Student: Which surface of the target does this nanobody cover?

Tutor: The target is a DUF4367 domain-containing protein from Bacillota, possibly just one domain of it. The nanobody lies across several strands and the helices beside them. Every structure and binding outcome here is computed, not measured.

Student: These are the sequences, each numbered straight through, without antibody numbering.

Target: MGTYVEKPSLKVDWEQYADHATNDSMVKRGINQEMVDSYVANGKALSQGNGKYAFVSRDGVAVVTSNGKLVTTWSSANFDANMLEIVDKLFGKGK

Starting nanobody: QVQLVESGGGLVQPGRSLRLSCAASGYIDIDLYAAWYRQAPGKQRELVASIFLGVYTYYADSVKGRFTISRDNGKNTVYLQMNSLKPEDTAVYYCNVDAGRYWGQGTQVTVSS

The two are predicted to dock like this:
């Protein structure tokens, strides 16, 4: 299955790590800060290596560093069929 | 300022192997999603292999068992190991990361007698 980790107490630090490139990508993908915070709060955490964690939910994914920097974020609109199958398995049935 | 650089393509005989590399600038995430696409002349670009969340791999049926996608986090590089190459594998191969946000310029692979 993936590399599950115990869910860290991790939040995006929007004040310290306002990244112009990431914010521009979020707008193009229709993603706001509240959505990202929801992905982190409700998602399952998978270690990506190099101090990065992917928080995966049915609605999207956020990759965040241990320091609270948002690396990248996707909404479920970016998931292809293979990714949707994987997300279904991570959450079991339904949700 | 080149963001993704593919290399490792070339002209090879059928049955031989090639290893493609896609070196990404250090700020580009390759760990959430990385993929290799290919496009043969007169055809649409097709997904060949991908890796999602660092562990979930996908391969097109035409390449299963012959191609392997991998990555080296320390070098911020994505690889495609292509074994048992066939003439139908002839195409330009493109690296894609971050849901299509970053694309390489492509590397030509030609498999011919």
């Amino acid at each position: 299955m993936g590399t599950y980790v115990e869910k860290p107490s991790l939040k995006v630090d929007w004040e310290q790590y306002a990244d112009h490139a990431t914010n521009d990508s979020m707008v193009k993908r229709g993603i706001n800060q509240e959505m990202v915070d929801s992905y982190v709060a409700n998602g399952k955490a998978l270690s990506q290596g190099n101090g990065k964690y992917a928080f995966v939910s049915r609605d999207g994914v956020a990759v965040v560093t241990s320091n609270g920097k948002l690396v990248t974020t996707w909404s479920s609109a970016n998931f292809d069929a293979n990714m949707l199958e994987i997300v279904d398995k991570l959450f079991g049935k339904g949700k | 300022q080149v963001q993704l650089v593919e290399s490792g393509g070339g002209l090879v005989q059928p049955g031989r192997s090639l290893r493609l590399s896609c070196a990404a600038s250090g700020y580009i995430d390759i760990d959430l999603y990385a993929a290799w696409y290919r496009q043969a002349p007169g055809k649409q670009r097709e997904l060949v292999a991908s890796i999602f969340l660092g562990v979930y791999t996908y391969y097109a049926d035409s390449v299963k068992g012959r191609f392997t996608i991998s990555r080296d986090n320390g070098k911020n590089t994505v690889y495609l190991q292509m074994n048992s190459l066939k003439p139908e594998d002839t195409a330009v191969y493109y690296c894609n990361v971050d849901a299509g946000r970053y694309w390489g310029q492509g590397t030509q692979v030609t498999v011919s007698s």

Each round modifies the best design so far, the parent. What does D29E/D31T/Y33F/F52M do, in CDR1 and CDR2?

Tutor: The modelled interface deteriorates sharply, leaving no reliable pose. Both binder aspartates formed salt bridges with target K52, while Y33 and F52 lay against target M83. Disturbing charge pairing and aromatic packing together may be too much.

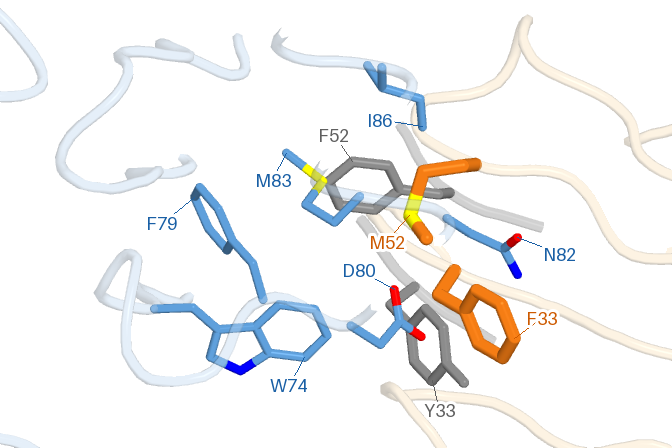
F52M and Y33F near target W74, M83 and I86, with old side chains gray, new ones orange and target residues blue. Throughout, dashed lines are the polar contacts of just the one model drawn; some don't hold up in repeat predictions, and the text doesn't count them.

Student: What about A99P, in CDR3?

Tutor: It is predicted to bind more tightly and becomes the parent. Alanine touched target W74 and N78; proline keeps W74. The pose shifts, bringing binder Y33, S50 and framework L47 onto target D80. Proline restricts the backbone, which may favor this placement.

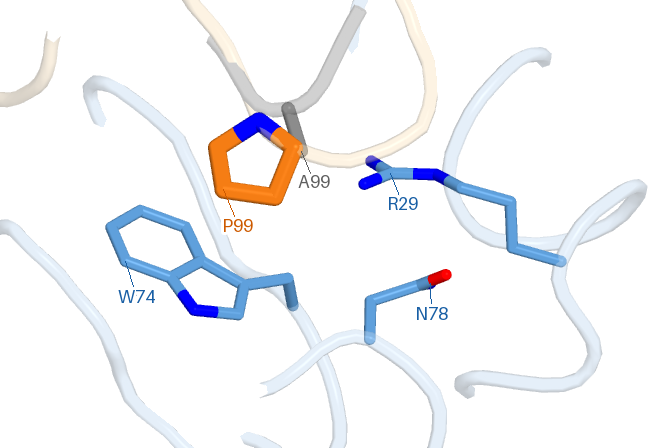
A99P with target R29, W74 and N78.

Student: And L32F/I51F/T57A/Y58H, across CDR1 and CDR2?

Tutor: The modelled interface deteriorates. Binder F32 adds target K52 and A54 to leucine's contact with V63, and H58 keeps tyrosine's partners, target A81 and N82. Binder positions 51 and 57 contribute little either way. These contacts don't explain the loss.

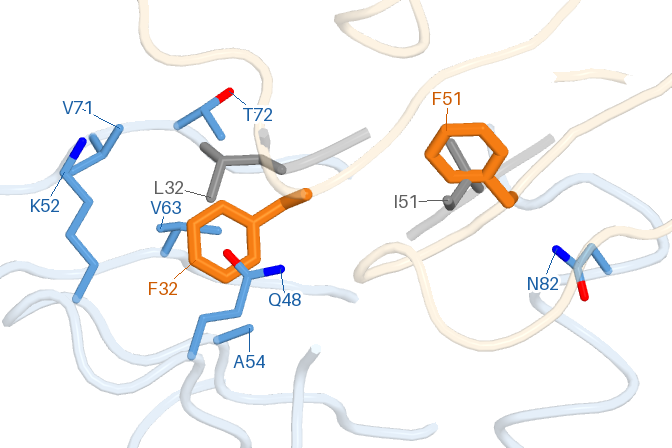
L32F and I51F with target K52, A54, V63 and N82.

Student: How does Y56F fare, in CDR2?

Tutor: It is predicted to bind much more weakly. The tyrosine hydrogen-bonded to target T3 and, through backbone, N82, and rested against I86. Phenylalanine, lacking the hydroxyl, touches target I86 and L90 without either bond. The pose moves, and binder Y33 and L47 lose their packing against target D80, which may be the greater cost.

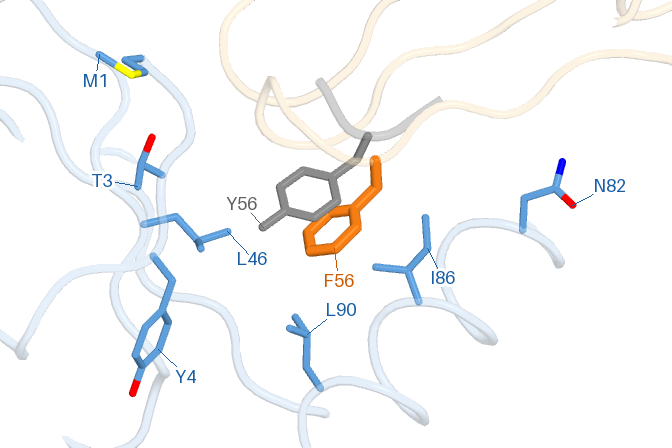
Y56F with target T3, N82, I86 and L90.

Student: And Y33K, in CDR1?

Tutor: The modelled interface deteriorates greatly. The tyrosine both hydrogen-bonded to target D80 and leaned on it. Lysine forms a salt bridge there and touches target M83, but the binder shifts and its S50 loses hydrogen bonds to target D80 and N82. One charge pair apparently cannot replace that network.

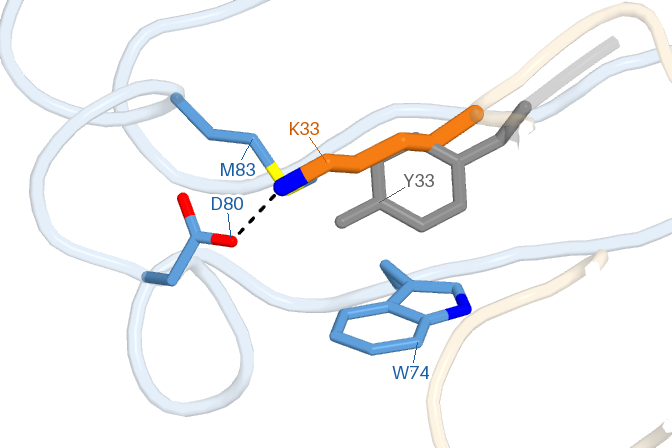
Y33K with target W74, D80 and M83.

Student: What happens with D29L/D31N/F52S/D98F, spanning all three CDRs?

Tutor: Predicted binding is far weaker, with no dependable pose. Leucine cannot keep binder D29's salt bridge to target K52, nor phenylalanine D98's hydrogen bond to target T72. Serine is too small to replace binder F52 among target V56, W74, M83 and I86. Any of these could contribute.

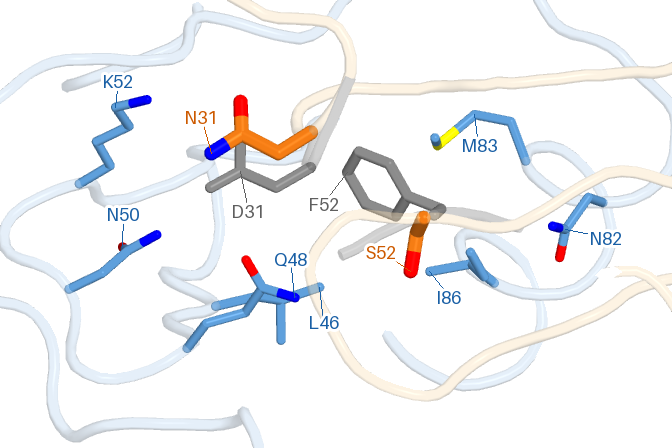
F52S and D31N laid onto the parent's pose, with target Q48, K52, M83 and I86.

Student: And D29E/S50G/T57G/D98S?

Tutor: The modelled interface deteriorates badly. In a shifted pose, binder E29 pairs with target R29 instead of K52. Glycine drops binder S50's bonds to target D80 and N82, and S98 only grazes target W74, without the T72 bond. Losing several polar anchors probably lets the binder slide.

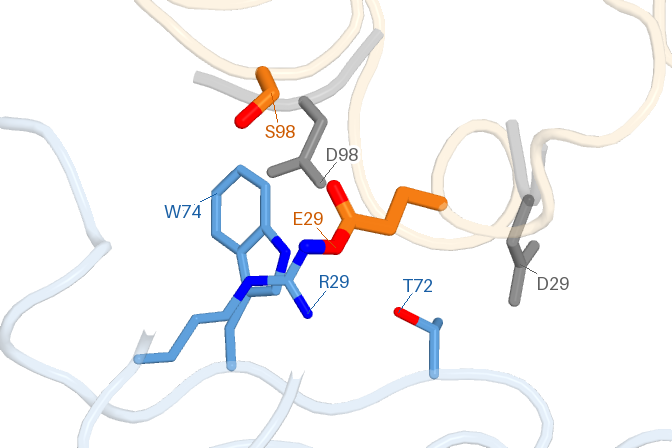
D29E and D98S, with the parent laid onto the new pose, near target R29, T72 and W74.

Student: What of Y33S/I51Y/L53R/Y56N?

Tutor: This design is predicted to bind more weakly. Binder S33 no longer reaches target D80. In CDR2, R53 trades leucine's packing on target L46, Q48 and A54 for a hydrogen bond to Q48's backbone. Binder N56 keeps target N82 and I86 but loses T3. The polar replacements seem not to repay the lost packing.

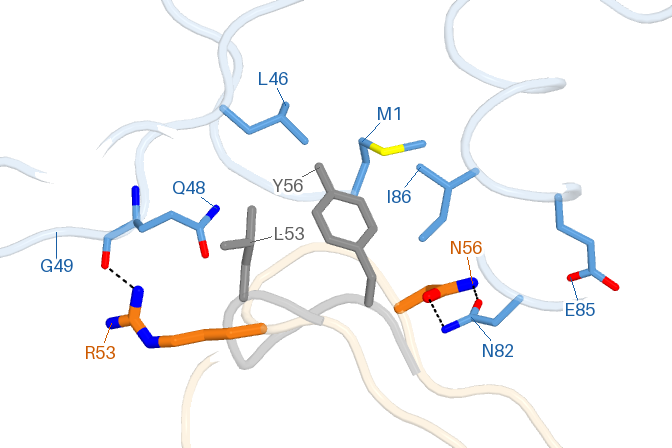
Y56N and L53R with target L46, Q48, N82 and I86.

Student: And Y33E/F52L/Y56H/R101K?

Tutor: The modelled interface deteriorates so far that no pose is trustworthy. Glutamate would put a negative charge near target D80, and leucine offers less surface than binder F52. In CDR3, the original R101 hydrogen-bonded to target S25, though it sat near the like-charged target R29. The individual effects can't be separated.

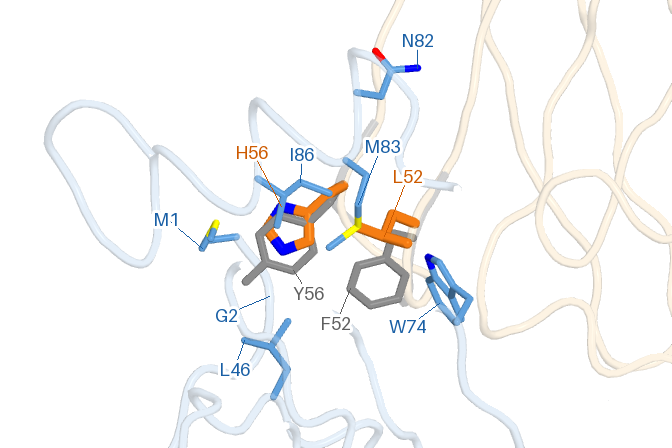
Y56H and F52L with target W74, N82, M83 and I86.

Student: What does T57Q do, in CDR2?

Tutor: Predicted binding is essentially unchanged, so the parent stays. Threonine and glutamine both just brush target N82, suggesting this side chain has little to do at the interface.

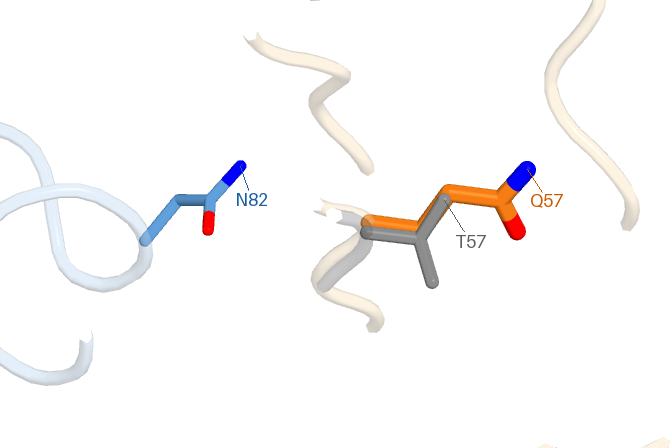
T57Q beside target N82.

Student: And Y56H by itself?

Tutor: The modelled interface holds about level, and the parent stays again. Histidine keeps target I86 and the backbone bond to N82, and hydrogen-bonds to the backbone of target G2 in place of T3. A smaller polar ring evidently serves, so this substitution alone doesn't account for the collapse of Y33E/F52L/Y56H/R101K.

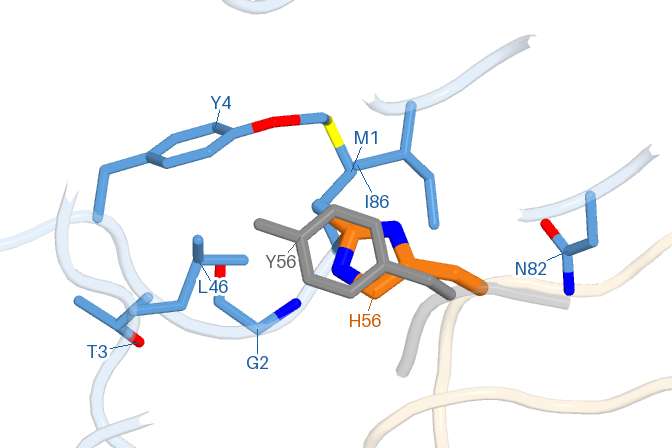
Y56H with target G2, T3, N82 and I86.

Student: How about I28V/I30V/I51L/Y56F, in CDR1 and CDR2?

Tutor: The modelled interface improves, and all four substitutions join A99P in the new parent. Binder F56 gives up target T3 but nestles against Y4, L46 and I86, nonpolar surfaces suited to its ring, while keeping the backbone bond to N82. Binder D31 gains target M1, and Y33 gains target M83.

Binder positions 28 and 30 have no lasting target contact, and 51 only skims target N82. Since Y56F alone did poorly, these companions may shape the loops to accommodate it, though none can be credited individually.

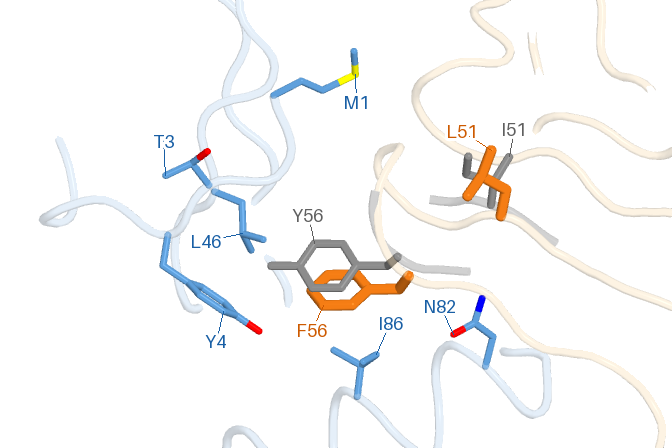
Y56F and I51L with target Y4, L46, N82 and I86.

Student: What follows from L32T/F56W/D98N/G100L?

Tutor: Weaker binding is predicted. Binder W56 keeps target I86 and reaches G2 and K89, but leaves Y4 and L46. Binder T32 swaps target Q48 for T72 and W74, N98 preserves the T72 bond, and L100 settles on target N78. Contacts with target M1 are lost. The bulkier ring may fit less well, but it isn't tested alone.

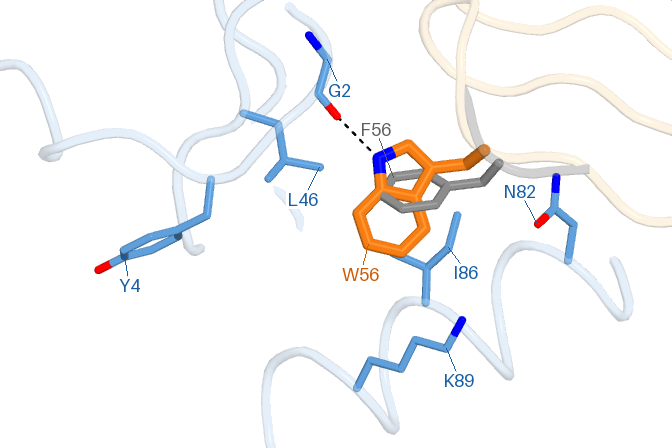
F56W with target Y4, L46, I86 and K89.

Student: And L51V/L53I/Y58R/P99Q, in CDR2 and CDR3?

Tutor: The modelled interface deteriorates markedly. Binder I53 touches target V56 instead of L46, Q48 and A54; R58 loses target A81; and Q99 loses target N78. The pose changes and binder Y33 leaves target D80. That fits the idea that proline supports the D80 placement, although isoleucine's different branching could also matter.

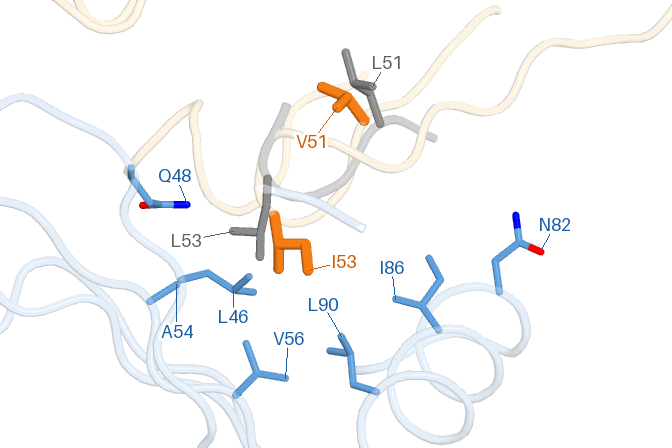
L53I and L51V with target L46, Q48, A54, V56 and N82.

Student: What about S50A/F52L/V55I/F56L, all in CDR2?

Tutor: It is predicted to bind far more weakly, and no credible pose emerges. Alanine lacks the hydroxyl that binder S50 offered target D80 and N82. The leucines replace both rings that met target I86, and V55I enlarges a residue touching target G2. Keeping hydrophobic character seems insufficient when shape and hydrogen bonding change.

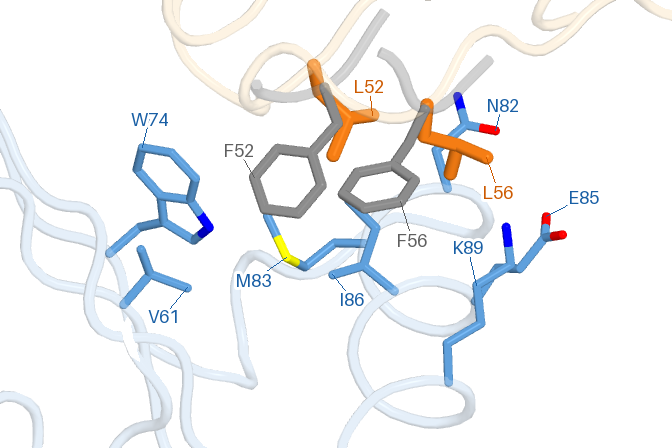
F52L and F56L with target W74, M83 and I86.

Student: And L53A on its own?

Tutor: The modelled interface deteriorates. Leucine covered target L46, Q48 and A54, whereas alanine scarcely reaches Q48. Binder D98 gains a salt bridge to target R29, but contacts with target M1 and M83 are lost elsewhere. This single substitution suggests that leucine's reach matters.

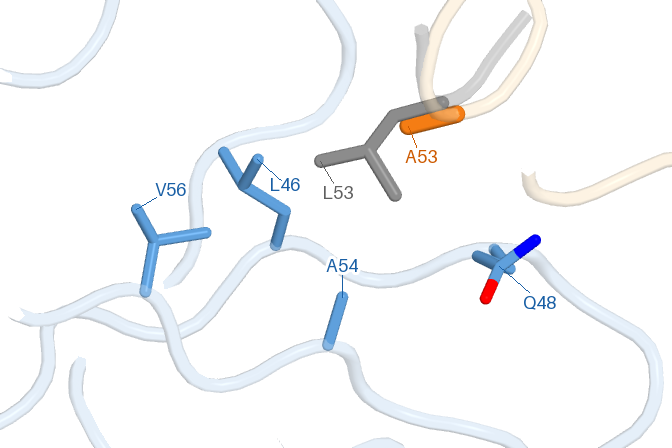
L53A with target L46, Q48, A54 and V56.

Student: So which design comes out best?

Tutor: The one carrying I28V/I30V/I51L/Y56F/A99P. It is predicted to bind much more tightly than the start, with moderate confidence in the modelled interface.

Its sequence is: QVQLVESGGGLVQPGRSLRLSCAASGYVDVDLYAAWYRQAPGKQRELVASLFLGVFTYYADSVKGRFTISRDNGKNTVYLQMNSLKPEDTAVYYCNVDPGRYWGQGTQVTVSS

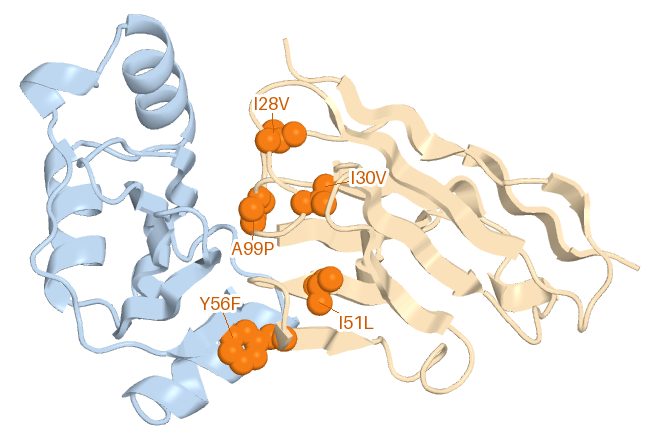
The final complex, target pale blue and binder pale orange, with side chains that differ from the start as orange spheres.

Student: What does this target want from a binder?

Tutor: The predictions favor a nonpolar core held by polar contacts. Binder F52 covers target V56, W74, M83 and I86; every design replacing it loses its pose, though always alongside other substitutions. Binder L53 spans target L46, Q48 and A54, and P99 sits against target W74. Position 56 suits a ring against target I86, with phenylalanine favored only alongside the accompanying loop substitutions.

Around that core, the predictions favor the hydroxyl-bearing binder residues Y33 and S50 at target D80, with S50 also bonding to target N82. The best design keeps binder D29 paired with target K52 and D98 bonded to target T72, though neither is tested alone. Binder position 57 tolerates glutamine. The predictions argue against lysine at binder position 33, shrinking L53, and combinations that strip out the aromatic rings or pull the binder away from target D80.